# Nanobody substitutions against the 3-isopropylmalate dehydratase small subunit

This site on the small subunit of *Pyrococcus horikoshii* 3-isopropylmalate dehydratase mixes aromatic and aliphatic side chains with arginines, acidic residues and a C-terminal loop. A binder has to cover the nonpolar surface without stripping water from charged groups and leaving them unpaired.

Target sequence: MITTGKVWKFGDDISTDEITPGRYNLTKDPKELAKIAFIEVRPDFARNVRPGDVVVAGKNFGIGSSRESAALALKALGIAGVIAESFGRIFYRNAINIGIPLLLGKTEGLKDGDLVTVNWETGEVRKGDEILMFEPLEDFLLEIVREGGILEYIRRRGDLCIR

Starting nanobody (VHH): QLQLVETGGGLVKPGGSLRLSCVVSGFPAFIYSFAWVRQAPGKELEWVSTISGLFDITYYEDSVRGRFTISTDNAKNTLYLQMSSLKPEDTAVYYCARRYRDRSTGTYVFDPWGQGTQVTVSS

Predicted starting complex, target first:
């Protein structure tokens, strides 16, 4: 899983409500959720993001409620994945469950608007001649993401088995 | 860097209970899978239990099933092994370790390890 796209850089403590604000979040329709992604924090995001682009953030990305809408919105926009220093646990699980890959690590070296090539399996991020390394998903979680999410994984495998 | 520290071992009578703790630092525990592994005197390492932190999926070695419970507390970034109905055969050094699958060999690897905590079950 290697993608090339533009970095959309955010800060620390980006809540699920900042990703998909509750006053707009009346549906689980992916097309409607895509339109409101970051609409109050970064109104140009939904208009200008392209499939393969990358969300990059600091600490505690996706904190807040258990709403699936944040992950669904990013998926619907064609976001290749998210790179952050750390994640809210529920967002992390929701993202994996619908096939969004995640990387953990210090994001100082990635700037808003950078063009990057990301290997989501190895955690290698290339920016021009510079290579940055991030902590990739454990193999079990990566298999779920490769299948396109938990439902597809279970259909092929029969259940969750990590022995 | 990921570090693991076990506590909670001690001396207990047969039929008694103990709770072992493994404090995880450096990374959130929920992004990894962990195991408890034990080594009795003069014996090989024996896998005891595994947990996936993200999905709370647990597995147990047959001899401990129903007596031991592995769990996590994400607020404290700590995993636990609650042991009950302890038997002399449970006497061992207990380690927590990160468990992952090595992609090149297809086998499971335990790395890093904690330092271990002694559990002694005797009258």
């Amino acid at each position: 899983m290697i993608t090339t796209g533009k970095v959309w850089k955010f800060g620390d403590d980006i809540s699920t409500d900042e990703i998909t604000p509750g006053r707009y979040n009346l549906t689980k329709d992916p097309k409607e959720l895509a339109k409101i992604a970051f609409i109050e924090v970064r109104p140009d995001f939904a208009r200008n993001v392209r499939p393969g682009d990358v969300v990059v953030a600091g600490k505690n990305f996706g904190i807040g409620s258990s709403r699936e809408s944040a992950a669904l919105a990013l998926k619907a926009l064609g976001i290749a994945g998210v790179i952050a220093e750390s994640f809210g646990r529920i967002f992390y699980r929701n993202a994996i469950n619908i096939g969004i890959p995640l990387l953990l690590g210090k994001t100082e070296g990635l700037k808003d608007g950078d063009l990057v090539t990301v290997n989501w399996e190895t955690g290698e991020v290339r920016k021009g001649d510079e290579i940055l390394m991030f902590e990739p998903l454990e193999d079990f979680l990566l298999e779920i993401v490769r299948e396109g999410g938990i439902l597809e994984y279970i259909r092929r495998r029969g259940d969750l088995c990590i022995r | 860097q990921l570090q693991l520290v076990e506590t909670g071992g001690g001396l207990v009578k047969p039929g008694g209970s103990l709770r072992l703790s493994c404090v995880v630092s450096g990374f959130p525990a929920f992004i990894y899978s962990f195991a408890w592994v034990r080594q009795a005197p003069g014996k090989e390492l024996e896998w005891v239990s595994t947990i996936s932190g993200l999905f709370d999926i647990t597995y147990y070695e047959d001899s401990v099933r129903g007596r031991f419970t592995i769990s996590t507390d994400n607020a404290k970034n700590t995993l636990y092994l609650q042991m009950s109905s302890l038997k002399p055969e449970d006497t061992a050094v207990y380690y927590c370790a990160r468990r992952y699958r090595d992609r090149s060999t297809g086998t499971y690897v335990f790395d890093p390890w904690g330092q271990g905590t002694q559990v002694t079950v005797s009258s």

All structures and binding changes come from a model's prediction of each variant's interface, not from measurement. Residues are numbered sequentially along each chain, not by an antibody scheme. Each variant is built on and compared with the parent, the best design so far.

## I31Q + Y32L + R99Q

In the binder's CDR1, Ile31 rests on target Tyr92 and Leu104, while Tyr32 hydrogen bonds to target Glu135 and touches Glu138. Arg99 in CDR3 bonds to the backbone of target Arg163. Computed binding goes down sharply. The variant cannot be placed reliably, so its contacts cannot show which substitution is responsible.

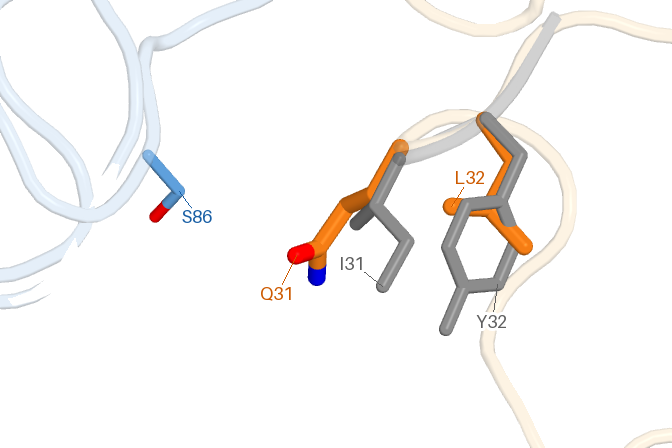
I31Q + Y32L near target Ser86, with the parent overlaid on the new pose, old side chains in gray, new ones in orange and the target in blue. The close-ups each come from a single predicted structure, whose polar contacts are dashed; some don't hold up in repeat predictions, and the text doesn't count them.

## Y32L + F55P

Binder Tyr32 lies against target Glu135 and Glu138, and Phe55 in CDR2 sits among target Arg93, Phe140, Leu141 and Ile144. The variant scores far below the parent, with no dependable binding mode. Proline removes a broad nonpolar ring and constrains the backbone, so F55P is a plausible cause, though it is not isolated.

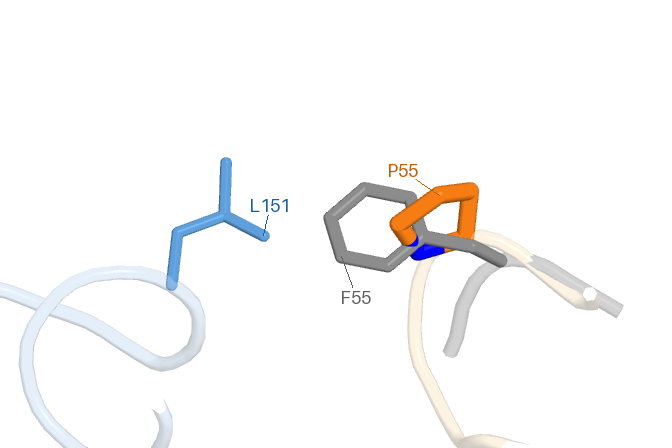
F55P and target Leu151, with the parent overlaid on the new pose.

## I31V + R98G

Binder Ile31 contacts target Tyr92 and Leu104, and Arg98 in CDR3 forms salt bridges with target Glu135 and Glu138. The predicted effect is negative. Val31 keeps the same partners, but Gly98 has none, and binder Tyr32 and the Ser33 backbone lose their hydrogen bonds to those glutamates. Removing a positive charge beside the acidic patch probably explains the decline.

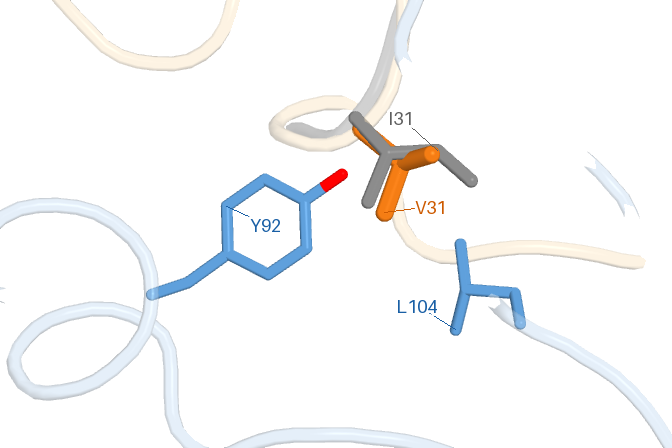
I31V beside target Tyr92 and Leu104.

## I31V + D56E + R99Q

Binder Ile31 touches target Tyr92 and Leu104, Asp56 in CDR2 has no stable partner, and Arg99 holds the backbone of target Arg163. This combination is expected to reduce affinity greatly, and its placement is uncertain. Since valine preserves the contacts at position 31 in the preceding variant and D56E keeps its charge, suspicion falls mainly on R99Q.

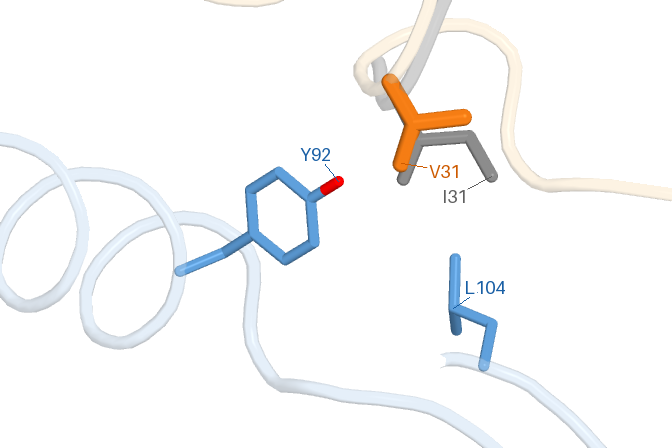
I31V with target Tyr92 and Leu104.

## Y32F + F55P

Binder Tyr32 hydrogen bonds to target Glu135, while Phe55 covers the nonpolar patch around target Phe140 and Leu141. The predicted effect is strongly negative, and no convincing complex emerges. Keeping a ring at position 32 does not rescue a design with Pro55, which strengthens the inference that proline is the problem.

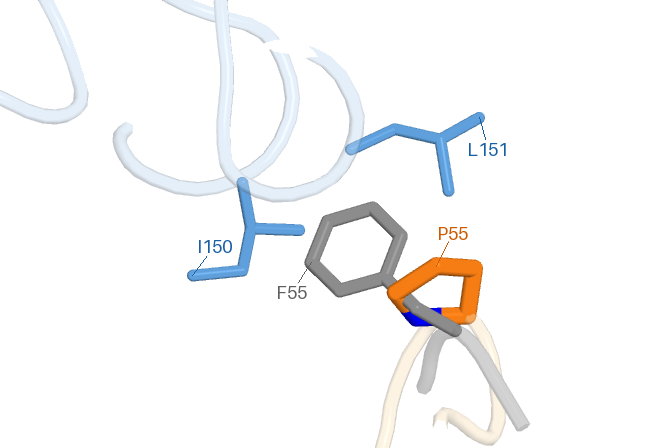
F55P near target Ile150 and Leu151, with the parent superimposed on the new pose.

## I31V + S52Q

Binder Ile31 leans on target Tyr92 and Leu104, whereas Ser52 in CDR2 only grazes target Ile162. Computed binding goes up, and this variant becomes the parent. Val31 retains both partners, and Gln52 lies against target Phe140 and Ile162. The longer glutamine probably fills space that serine leaves open, although valine may also contribute.

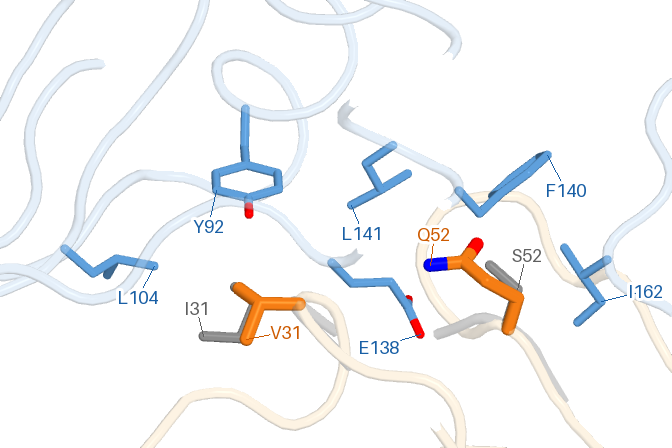
I31V + S52Q among target Tyr92, Leu104, Glu138, Phe140, Leu141 and Ile162.

## L54Q + R101Y

Leu54 in CDR2 nestles against target Tyr92, Arg93 and Leu141, and Arg101 in CDR3 brushes target Asp139 and Glu143. The variant scores below the parent. Gln54 keeps its neighbors and hydrogen bonds with target Arg89, and Tyr101 meets target Asp139, but binder Arg99 and Tyr108 lose their bonds to the backbone of target Ile162. Those losses, or the cost of burying an amide in place of leucine, may outweigh the gains.

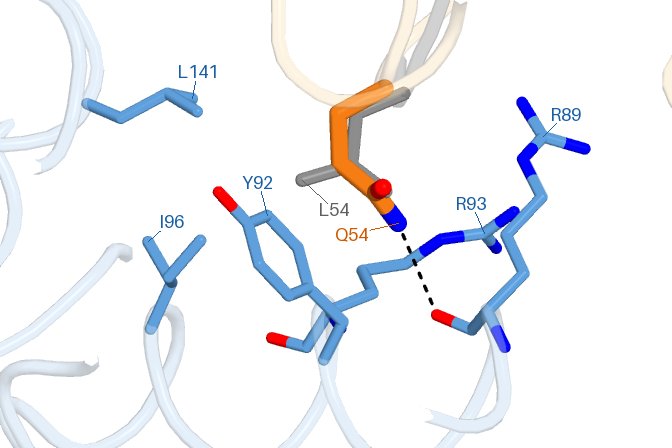
L54Q among target Arg89, Tyr92, Arg93, Ile96 and Leu141.

## F30I + D56W

Phe30 in CDR1 lies on target Arg89 and Tyr92, and binder Asp56 just reaches the same arginine. Computed binding goes down steeply, leaving no trustworthy arrangement to inspect. Isoleucine lacks the flat face that may suit those planar target groups, but the bulk of Trp56 could also be responsible.

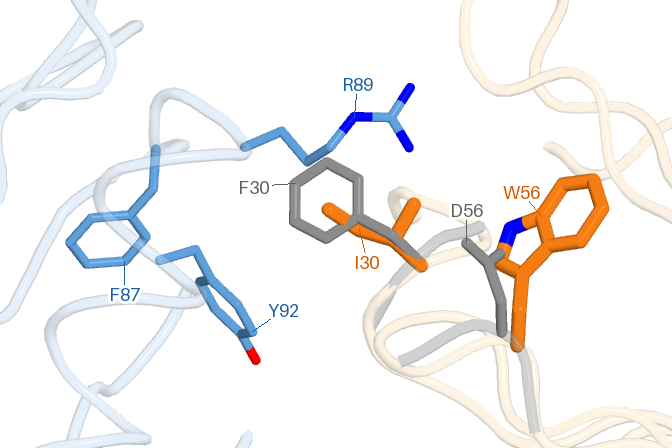
F30I + D56W near target Phe87, Arg89 and Tyr92.

## V31F + Y32F + R99Q

Binder Val31 touches target Tyr92 and Leu104, Tyr32 bonds to target Glu135, and Arg99 bonds to the backbone of target Ile162 and Arg163. A large reduction in affinity is expected. Phe31 additionally reaches target Ser86 and Phe87, but Phe32 cannot make the hydrogen bond, Gln99 merely skims target Glu138, and binder Gln52 leaves its partners. Extra CDR1 packing seems not to compensate for a looser hold on the target's C-terminal loop.

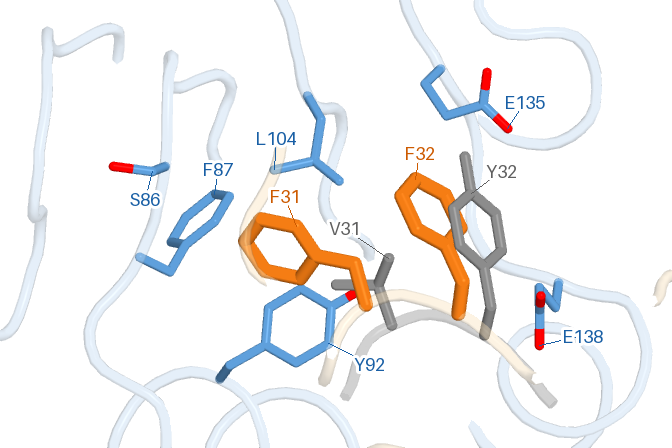
V31F + Y32F with target Ser86, Phe87, Tyr92, Leu104, Glu135 and Glu138.

## L54E + Y108V

Binder Leu54 contacts target Tyr92, Arg93 and Leu141, while Tyr108 in CDR3 hydrogen bonds to the backbone of target Ile162 and Arg163. The pair has a negative predicted effect. Glu54 forms salt bridges with target Arg89 and Arg93 but leaves Tyr92 and Leu141. Val108 hardly reaches the target, and binder Ser33 loses its bonds to target Glu138. The new charge pairs apparently cannot repay the lost packing and hydrogen bonds.

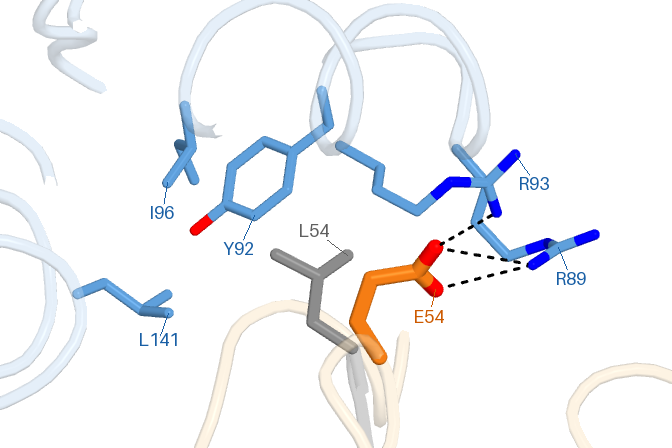
L54E among target Arg89, Tyr92, Arg93, Ile96 and Leu141.

## F30V + R103N

Binder Phe30 covers target Arg89 and Tyr92. Arg103 in CDR3 pairs with target Asp139 and bonds to the backbone of target Glu121. The variant scores far below the parent and has no well-defined position. Losing the ring and losing a long cation near acidic residues are both plausible, inseparable costs.

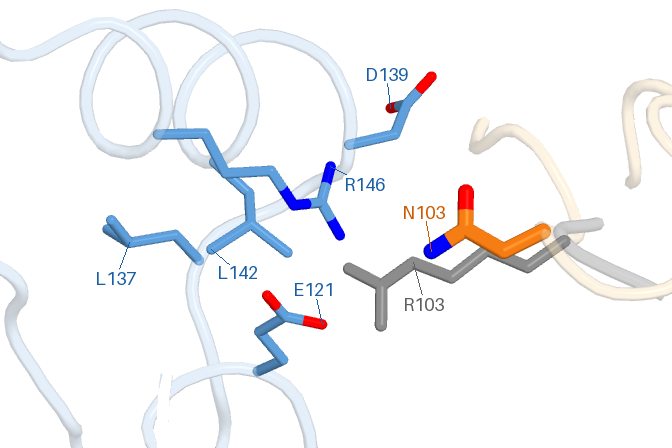
R103N near target Glu121, Leu137, Asp139, Leu142 and Arg146.

## Y32F + F55P + R99Q

Binder Tyr32 bonds to target Glu135, Phe55 occupies the patch around target Phe140, and Arg99 holds the target's C-terminal backbone. Computed binding goes down by a wide margin. The modelled complex is too uncertain to interpret, but the result agrees with every earlier variant containing F55P or R99Q.

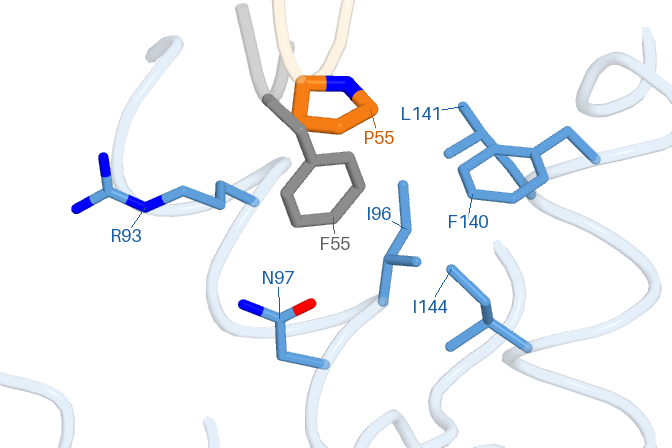
F55P with target Arg93, Ile96, Asn97, Phe140, Leu141 and Ile144.

## Q52D + F55S

Binder Gln52 touches target Phe140 and Ile162, and Phe55 meets target Arg93, Phe140, Leu141 and Ile144. These substitutions are expected to reduce affinity severely. No reliable contacts can be assigned, but two short polar side chains would probably cover this largely nonpolar surface poorly.

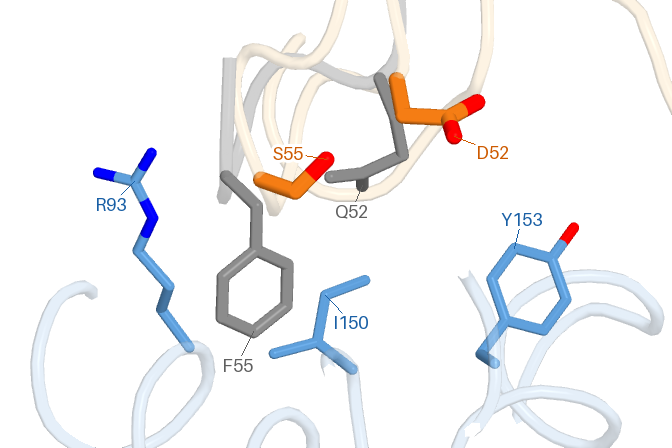
Q52D + F55S with target Arg93, Ile150 and Tyr153, the parent overlaid on the new pose.

## F30Y + Q52D

Binder Phe30 rests on target Arg89 and Tyr92, and Gln52 on target Phe140 and Ile162. The predicted effect is large and negative. Tyr30 keeps its packing and adds a hydrogen bond to the backbone of target Phe87. Asp52 loses target Phe140, while binder Ser33 and Tyr59 lose hydrogen bonds to target Glu138 and Ile162, respectively. Aspartate may be too short and repelled by that glutamate, though a cost from Tyr30 cannot be excluded.

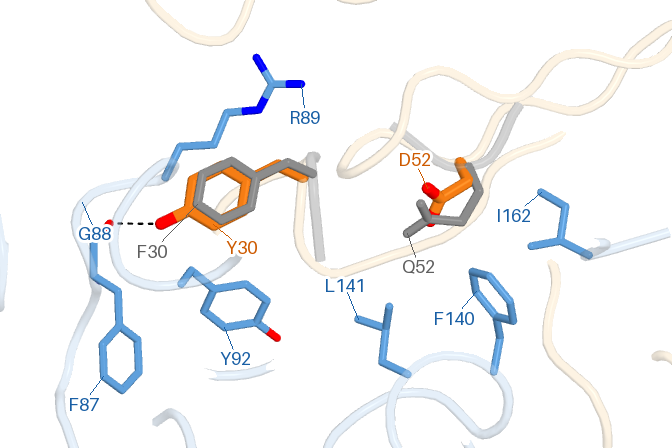
F30Y + Q52D with target Phe87, Arg89, Tyr92, Phe140 and Ile162.

## V31W + Y32N

Binder Val31 sits against target Tyr92 and Leu104, and its neighbor Tyr32 bonds to target Glu135. This variant scores far below the parent, and its orientation is unresolved. Tryptophan may be too large for a place that accommodates valine or isoleucine, consistent with the Phe31 variant, but Asn32 could share the blame.

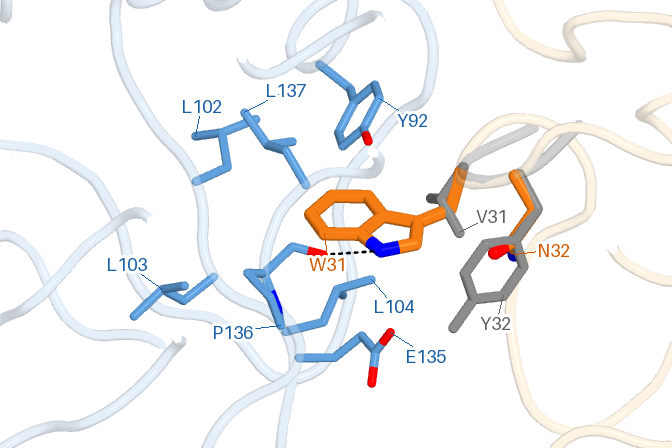
V31W + Y32N near target Tyr92, Leu104, Glu135 and Leu137.

## Y32L + F55Y

Binder Tyr32 hydrogen bonds to target Glu135, and Phe55 contacts target Arg93, Phe140, Leu141 and Ile144. The pair is expected to enhance affinity and is carried forward. Tyr55 preserves the ring's contacts, extends to target Ile150 and Leu160, and hydrogen bonds to target Asn97. Leu32 only grazes target Glu138, and binder Arg99 loses its bond to target Arg163. The gain probably comes from adding a satisfied hydroxyl without sacrificing packing, though neither substitution is tested alone. Tyr32's hydrogen bond appears dispensable here.

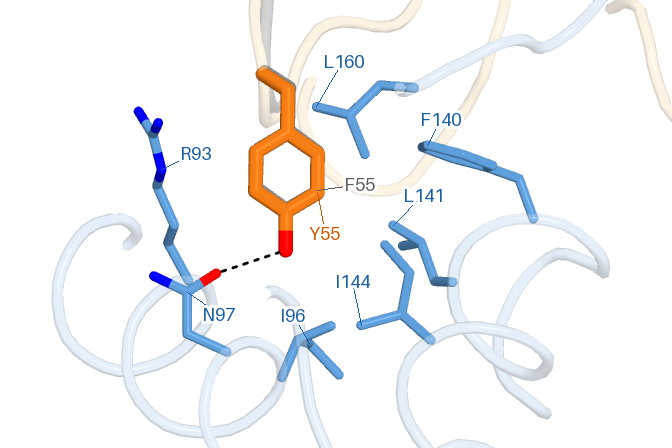
F55Y among target Arg93, Ile96, Asn97, Phe140, Leu141, Ile144 and Leu160.

## P28A + A29I + D56E

Pro28 and Ala29 in CDR1 and Asp56 in CDR2 make no lasting contact with the target. Computed binding goes up, so all three substitutions enter the parent. None of the new residues engages the target steadily either, and the contacts do not explain the gain. A change in loop conformation is one possibility.

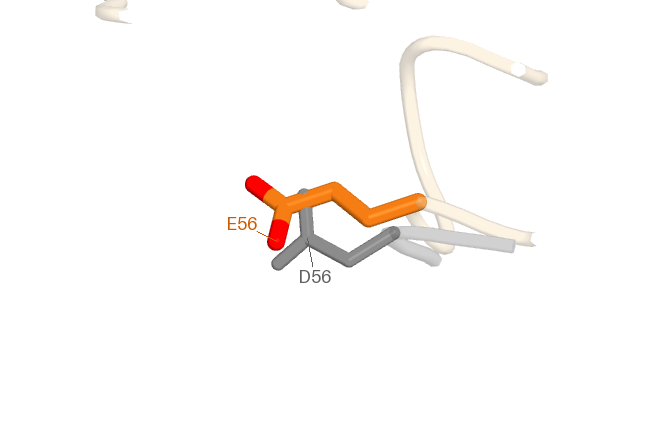
D56E, with no target residue close enough to be drawn.

## I57W + R103L

Ile57 in CDR2 touches target Phe140 and Leu160. Binder Arg103 forms salt bridges with target Glu121 and Asp139, close to the like charge of target Arg146. The predicted effect is negative. Trp57 contacts target Phe140, Ile144 and Ile150, while binder Tyr55 loses Phe140 and Leu103 only brushes target Leu142 and Arg146. The lost salt bridges may matter more than the relieved repulsion, and tryptophan may compete with Tyr55 for space.

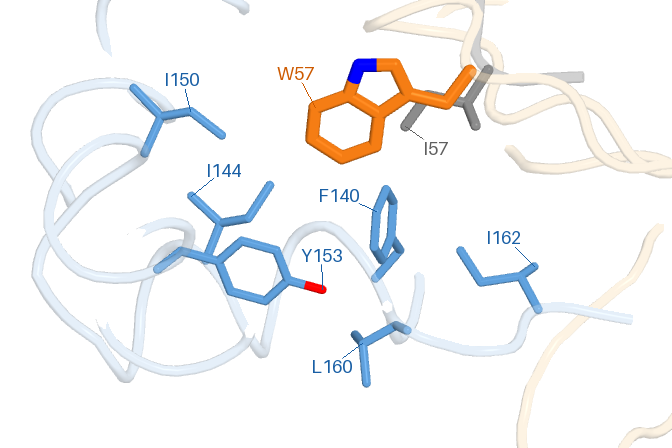
I57W among target Phe140, Ile144, Ile150, Tyr153, Leu160 and Ile162.

## S33Y + Q52W + Y55Q

Binder Ser33 and Gln52 both hydrogen bond to target Glu138, and Gln52 also touches target Phe140 and Ile162. Binder Tyr55 spans the nonpolar patch and bonds to target Asn97. Computed binding goes down markedly, and no credible geometry results. Crowding at positions 33 and 52 and loss of the ring at 55 could each contribute.

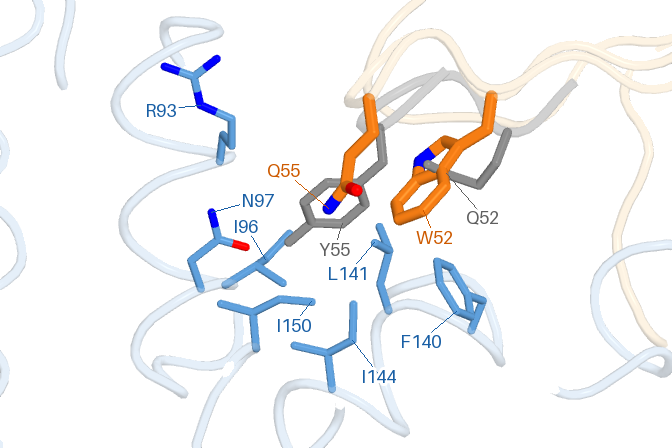
Q52W + Y55Q with target Arg93, Ile96, Asn97, Phe140, Leu141, Ile144 and Ile150.

## P28A + A29I + I31V + Y32L + S52Q + F55Y + D56E

The best design overall carries these substitutions. It scores far above the starting nanobody, and its interface is predicted with confidence.

Final sequence: QLQLVETGGGLVKPGGSLRLSCVVSGFAIFVLSFAWVRQAPGKELEWVSTIQGLYEITYYEDSVRGRFTISTDNAKNTLYLQMSSLKPEDTAVYYCARRYRDRSTGTYVFDPWGQGTQVTVSS

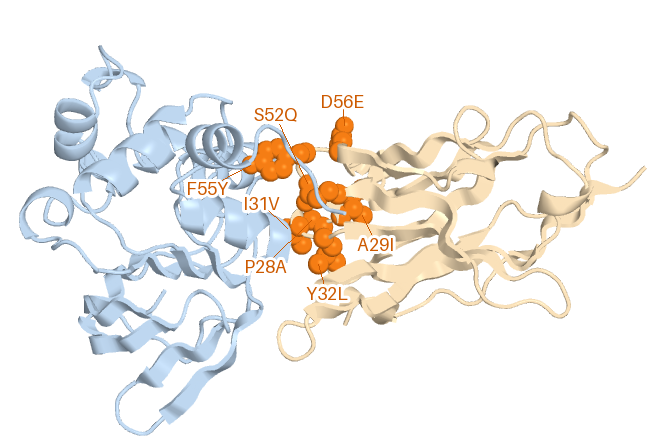
The whole final complex, with the target pale blue, the binder pale orange and side chains that differ from the start as orange spheres.

## What this target wants from a binder

Every variant combines substitutions, so preferences at single positions are inferences. The predictions favor a CDR2 that covers the nonpolar surface around target Tyr92, Phe140, Leu141 and Ile144. That means an aromatic ring at binder position 55, preferably tyrosine reaching target Asn97, flanked by aliphatic Leu54 and Ile57. A neutral glutamine suits position 52, where it can both pack and hydrogen bond. In CDR1, the predictions favor Phe30, a modest aliphatic residue at 31, and a small Ser33 bonded to target Glu138.

Around this center, they favor binder Arg98 and Arg103 facing target Glu135, Glu121 and Asp139, with binder Tyr59 and Tyr108 bonding to the backbone of target Ile162. Binder Arg99 also seems worth keeping: although it has no steady contact in the final model, every variant with R99Q scores far below its parent.

The predictions disfavor variants with proline or nonaromatic polar residues at binder position 55, aspartate at 52, polar replacements for Leu54, large rings at 31 or 57, or substitutions of Phe30 and the CDR3 arginines. Added contacts tend to accompany better computed binding when the central packing and the charge pairing around it are preserved.